User: The target is the LPS-assembly lipoprotein LptE from Candidatus Pelagibacterales: MKKFLLIFAFILTSCGYQPIYVNKSLNTLEFAKINIDGDREINRKIINSLSFKENEFNDTLNNLLIKSSYEIQETSKNSKGQVQSYRSIITVKLIINNNRETILNKNFLKDFSYANKDNKFELVQYQNDIKNNLINKIIEDIVLFINLQ

The starting design is a 75-residue minibinder: SRLRRRRRRRRRRLRRKLRQLARMEQRVMRFMRRMIRMRAKAGASPEVIEELKRRMRRVQEFFRQRMRKIQAELQ

Co-folded model of the target and the binder:
């Protein structure tokens, strides 16, 4: 209930100063330039999943900047100083601008907390699975944001 | 042979992408249907509701278009 209400309210109030232009077709998201910063795997997966296209020869198109980060925090330790739990965090910032102004500036955050695993190879695999799941949830939020604004 | 092994791995990867897209579509469509119901219950006008339904269909077509592309690559 709280998460559903927060998502709904966040969508309605999220952009403050700039009109949110509804993208009438997701399959036509084309930009003059697509710049990336941060985690290259996350950025590439977002671009590919949303089919963002670059066409530098069409100067009527907007520019896209994607800034992402990926962090794993140690969130608790036992009395021996061994890590008991982690939190994986992904943030993504989307900035769309033209030559005159910023059209869209929106932040997305997803996280997940989990216990350590005795087997380090299992932990790494689990963390990779979590990272992929969080990226997918970010992509879902981007699709909702673009279409509900 | 190495070529057969590469083709098999590529087909497995494509099938995983299809399942992933299907799960994403289900979650997004479920959320949008819920949101439309809540707006209708709150008294949103028929014009607003029809616009939201059009957006929902565009999102559905977004996922289905990508799944069709992957399905074509699997043939």

Where does it sit?

Reply: Its two helices lie against a largely helical site. Helix 1 covers target N136, I139, E140, L144 and L148, with a salt bridge from binder R27 to E140. Helix 2 reaches target V143, N147, Q149, L26, N27 and S49 to S51. All structures and outcomes here are computed, not measured, with each effect drawn from a comparison of predicted interfaces.

User: The first round is L52→I in binder helix 2, where the leucine only grazes target L148. Is it predicted to leave binding intact?

Reply: No, it severely impairs predicted binding, and the variant has no reliable placement on the target. So faint a contact does not explain that. Isoleucine branches close to the backbone and may fit the helix less well.

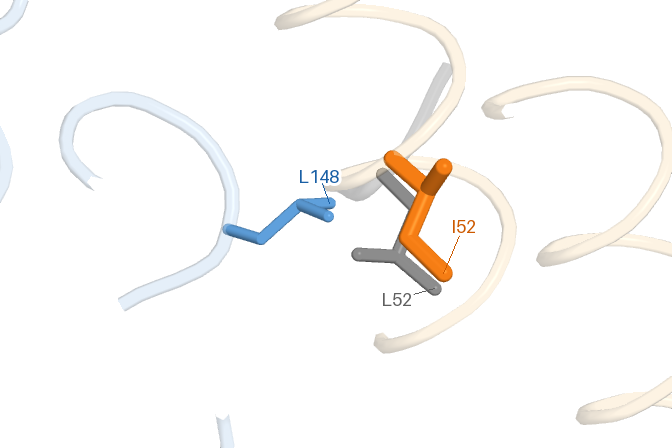
Binder L52→I near target L148, with the old side chain gray, the new one orange and target residues blue. Each close-up shows one of several predicted models, with close polar atoms joined by dashes; the discussion ignores those that don't recur across predictions.

User: R39 in binder helix 1 makes no lasting target contact. How does R39→F fare against the current lead, the starting design?

Reply: It is predicted to fare worse, and its docking is uncertain. There is no clear contact to lose, so the cause is open, though the position may prefer a flexible, charged side chain to a ring.

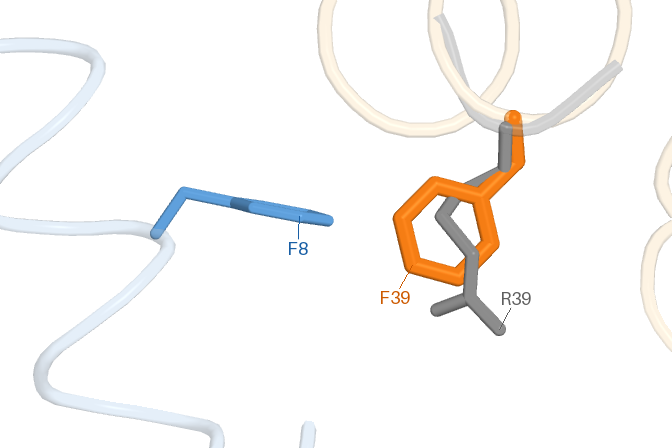
Binder R39→F, shown with target F8.

User: Binder R34 in helix 1 has no stable target partner, while F62 in helix 2 rests against target L26, L50 and V143. With R34→M/F62→Y, would predicted binding suffer?

Reply: Yes, heavily, and no dependable complex emerges. Tyrosine may bring a hydroxyl into a greasy patch where it lacks a partner, but this round cannot separate the two mutations.

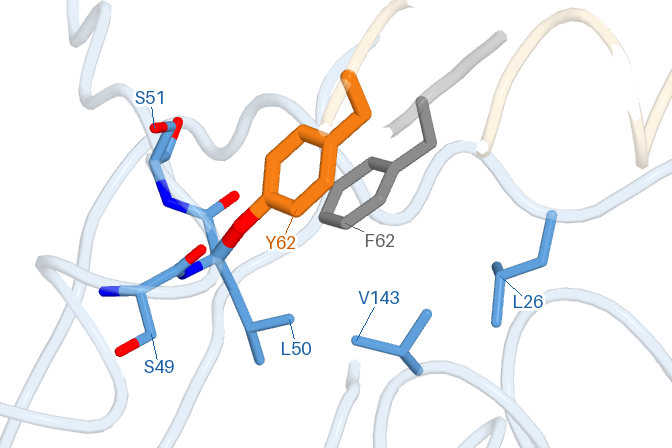
Binder F62→Y among target L26, L50 and V143.

User: Binder F31 in helix 1 leans on target L144, and V59 in helix 2 on target V143 and N147. Does F31→Y/V59→G preserve modelled binding?

Reply: No, it weakens it greatly, leaving the binder's position unresolved. Glycine removes a packing side chain and tends to loosen helices, while tyrosine adds polarity near a leucine. Either could be responsible.

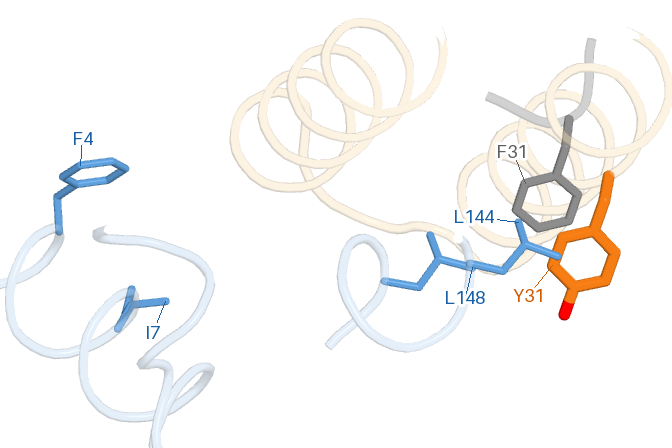
Binder F31→Y near target L144 and L148.

User: How does V59→E compare with the current lead, replacing that same valine against target V143 and N147?

Reply: It is predicted to fare far worse, with no trustworthy bound arrangement. Burying a carboxylate against target V143 is probably costly. Like glycine, glutamate fails to supply the compact nonpolar surface of valine.

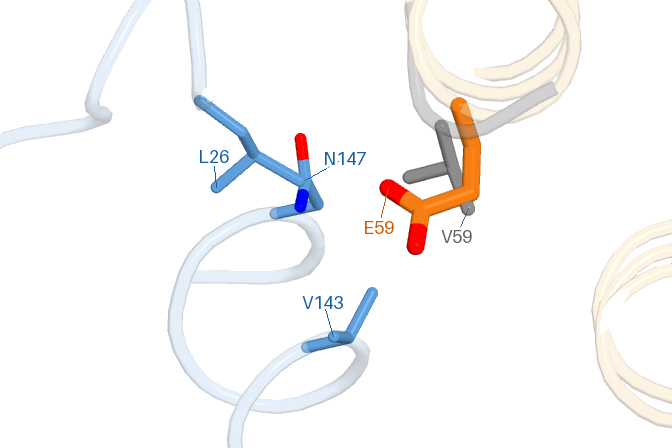
Binder V59→E beside target V143 and N147.

User: Binder R66 in helix 2 hydrogen-bonds to target S51 and the backbone of S49 and L50, one turn from F62 in its nonpolar patch. Would F62→L/R66→E hurt predicted binding?

Reply: Yes, badly, and the model cannot place the binder with confidence. Glutamate cannot donate hydrogen bonds to backbone carbonyls as arginine can, and leucine offers less surface than phenylalanine. Their separate effects are unknown.

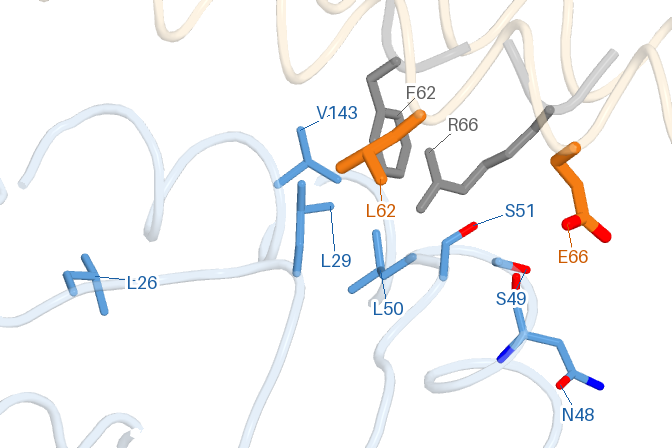
Binder F62→L/R66→E with target L26, S49, L50, S51 and V143.

User: Next is R39→E/L52→Y, at binder positions with no steady contact and a glancing one with target L148, respectively. Is binding expected to survive?

Reply: No, it is expected to be severely impaired, with no convincing docking. The pair reverses a charge and adds a bulky ring, but the original contacts do not reveal which matters.

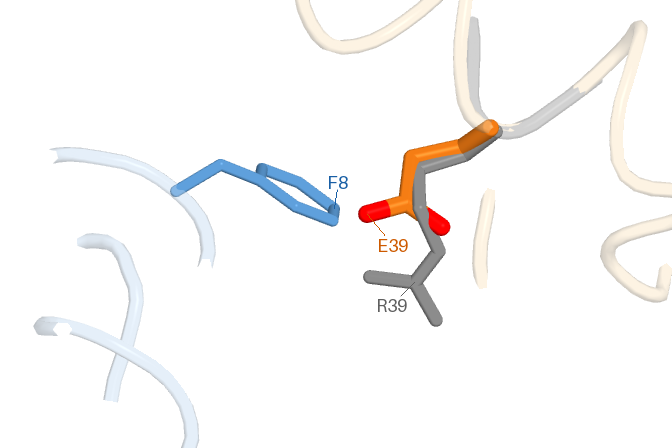
Binder R39→E, shown with target F8.

User: How does R66→M fare, replacing the binder arginine that bonds to target S49, L50 and S51?

Reply: It fares far worse in the prediction, and the binding mode is unsettled. Methionine is long and flexible but has neither a charge nor a side-chain hydrogen-bond donor, which suggests that this part of the target needs a polar tip.

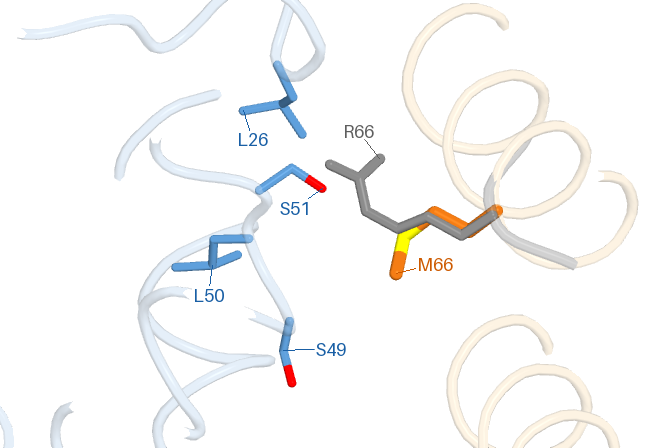
Binder R66→M next to target S49, L50 and S51.

User: If R66→K replaces that arginine and its bonds to target S49 through S51, would binding suffer?

Reply: No, predicted binding actually improves, and this becomes the current lead. The binder shifts, and K66 hydrogen-bonds to target S51 and the backbone of N48 while lying against S49. Lysine keeps the positive charge and donor ability that methionine and glutamate lack, and its smaller tip may fit this spot better than arginine's.

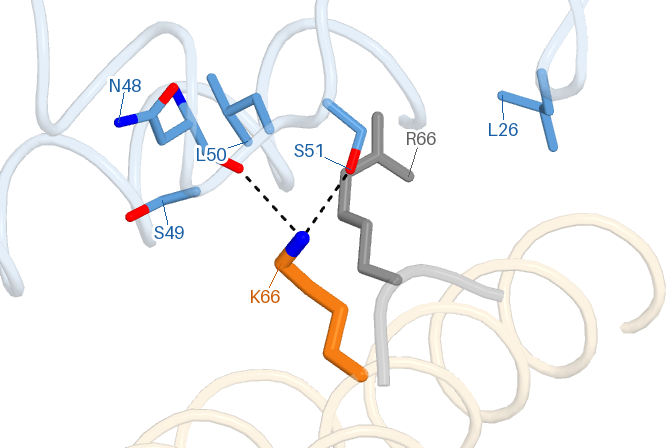
Binder R66→K with target N48, S49, L50 and S51.

User: On this K66 lead, binder R34 still has no persistent target contact. Does R34→M alone leave predicted binding intact?

Reply: No, it impairs it sharply, and no reliable complex forms in the model. Contacts do not explain this, though the arginine might support the binder's fold or charge balance. It also means the earlier R34→M/F62→Y result cannot be pinned on the tyrosine.

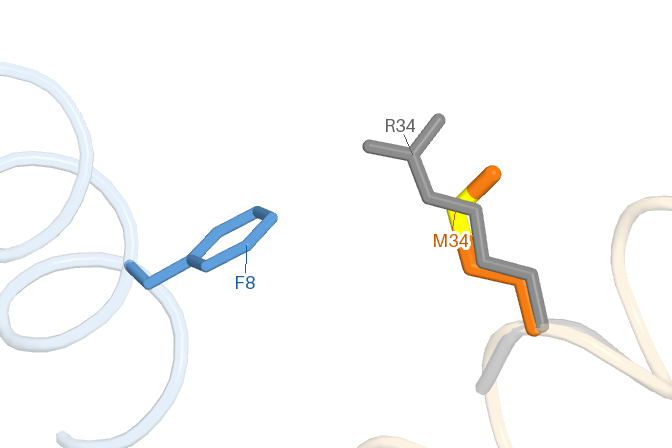
Binder R34→M, shown with target F8.

User: Binder M24 in helix 1 lies across target N136, I139 and E140. How does M24→T compare with the current lead?

Reply: It is predicted to fare much worse, with its placement in doubt. Threonine is short, polar and less suited to a helix, so it probably cannot span the surface that methionine covers.

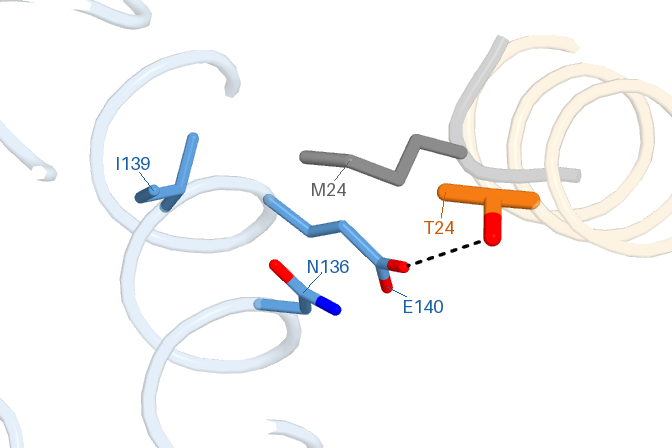
Binder M24→T facing target N136, I139 and E140.

User: Binder M35 in helix 1 presses on target L148, and V48 in helix 2 has no regular target contact. Would M35→F/V48→A cost any predicted binding?

Reply: No, the prediction improves, and both mutations join the current lead. Binder F35 still meets target L148, and A48 still has no steady partner. The ring may cover the leucine more fully, or alanine may steady helix 2, but neither can be credited alone.

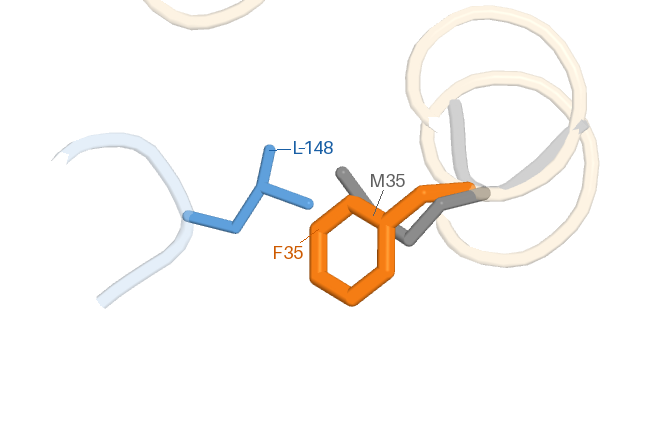
Binder M35→F against target L148.

User: Binder K17 has no sustained contact with the target. Does K17→Q keep modelled binding intact?

Reply: Yes, and it improves it, so Q17 is carried forward. The glutamine makes no sustained contact either, so any reason is likely indirect. Removing a charge may ease repulsion within this very arginine-rich binder.

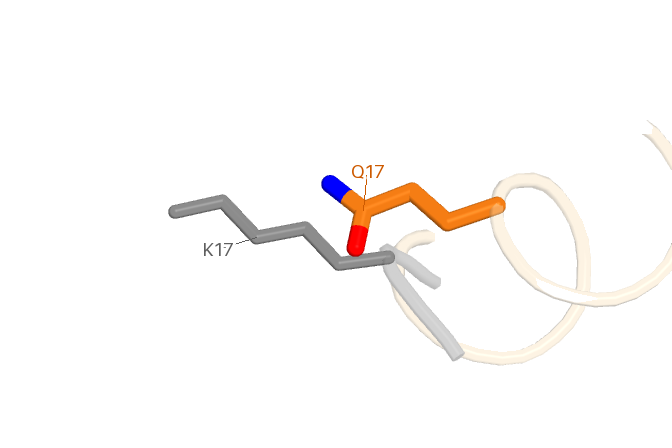
Binder K17→Q, with no target residue close enough to be drawn.

User: In the current lead, binder R39 now rests on target F8. How does R39→F fare in this setting?

Reply: It is predicted to fare far worse, without a credible docking. Two phenylalanines might seem a natural match, but arginine can also lie against a ring, and its charge may favor that pairing. That cannot be the whole reason, since the mutation also hurts the starting design, which lacks this contact.

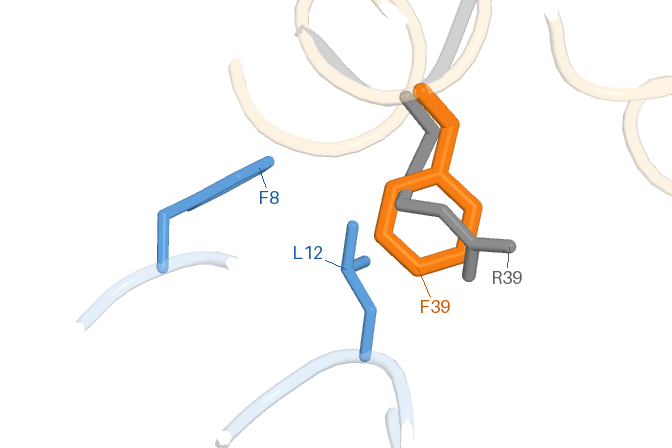
Binder R39→F near target F8 and L12.

User: Binder V28 in helix 1 now sits against target E140. Would predicted binding suffer with V28→Y?

Reply: Yes, greatly, and the bound arrangement becomes uncertain. Tyrosine is probably too large for the space that valine occupies against the target helix.

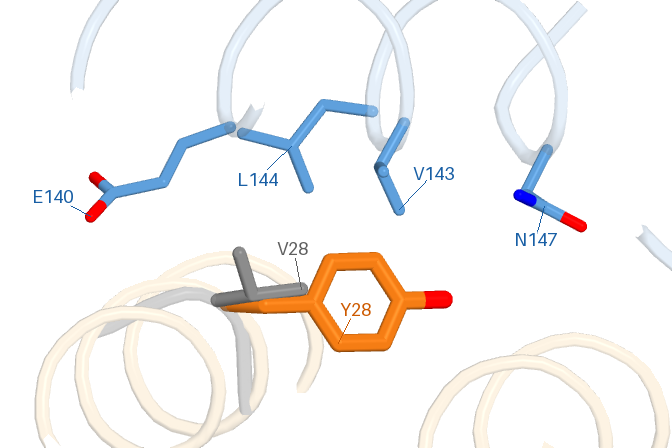
Binder V28→Y with target E140, V143, L144 and N147.

User: Binder L52 still just brushes target L148. Does L52→Y by itself leave binding intact?

Reply: Yes, predicted binding is essentially untouched, and the current lead keeps its leucine. Y52 settles against target L148 without a net gain. The position seems to have room for bulk, so isoleucine's trouble may lie in its branching. This also points toward R39→E in the earlier pair, although the lead has changed since then.

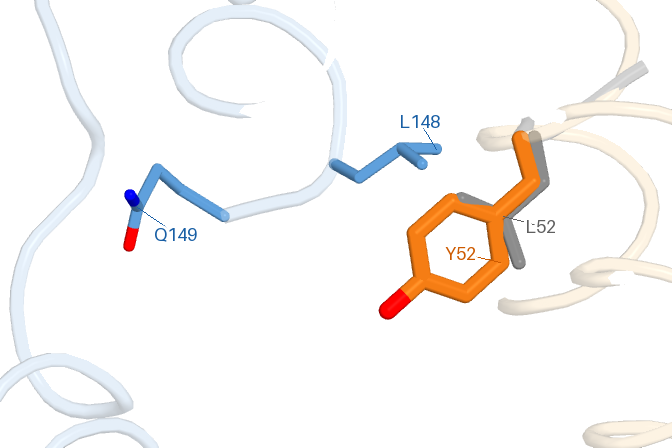
Binder L52→Y beside target L148 and Q149.

User: Binder F62 now contacts target L50. How does F62→V fare against the current lead?

Reply: It is predicted to fare far worse. The binder moves, and V62 holds no stable contact with the target. Valine is nonpolar but probably too short to reach target L50.

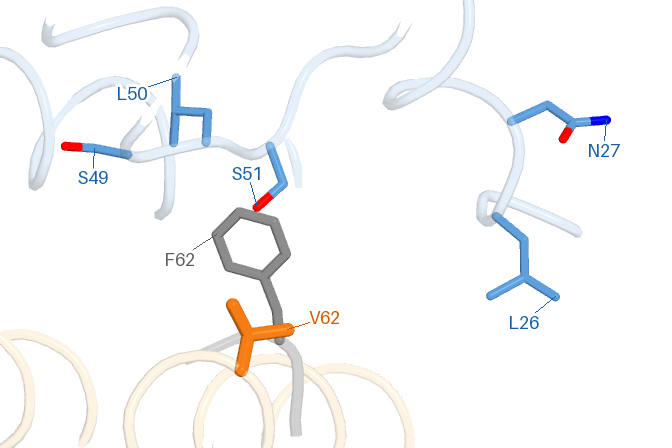
Binder F62→V with target L26, N27, S49, L50 and S51.

User: Which design comes out best overall?

Reply: The one carrying K17→Q/M35→F/V48→A/R66→K, which has a confidently modelled interface and is predicted to bind far better than the start.

Its sequence is: SRLRRRRRRRRRRLRRQLRQLARMEQRVMRFMRRFIRMRAKAGASPEAIEELKRRMRRVQEFFRQKMRKIQAELQ

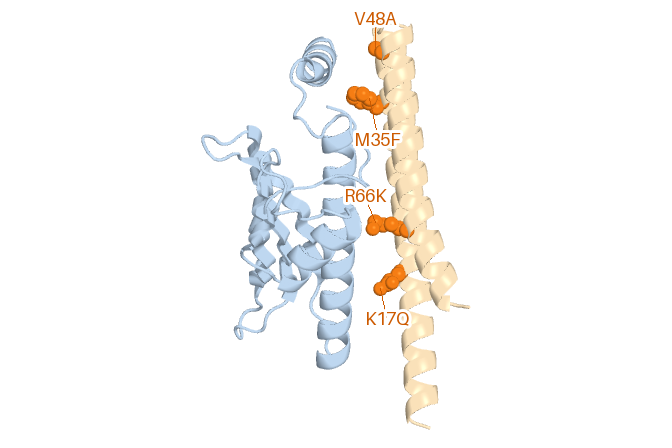
The whole final complex, with the target pale blue, the binder pale orange and side chains that differ from the start as orange spheres.

User: What does this target want from a binder?

Reply: The predictions favor a nonpolar face with closely matched side-chain sizes. On binder helix 1, that means a long M24 across target N136, I139 and E140, a small V28 against E140, and F31, M32 and F35 over the L144 and L148 patch. On helix 2, it means a compact V59 against target V143 and N147, and a large F62 reaching target L50.

Positive side chains border that face. Binder K66 bonds to target N48, S49 and S51, and is favored over arginine. Binder R39 rests on target F8. Binder R27 pairs with target E140, despite the like charge of K137 nearby, and binder R55 bonds to the backbone of target N147 and Q149, though neither is varied here.

The predictions argue against shortening binder 24 or 62, putting a bulky ring at 28, charging 59, branching 52 near the backbone, or making 34, 39 or 66 nonpolar. Even positions without steady contacts matter in the model, which favors glutamine at binder 17 and keeping arginine at 34.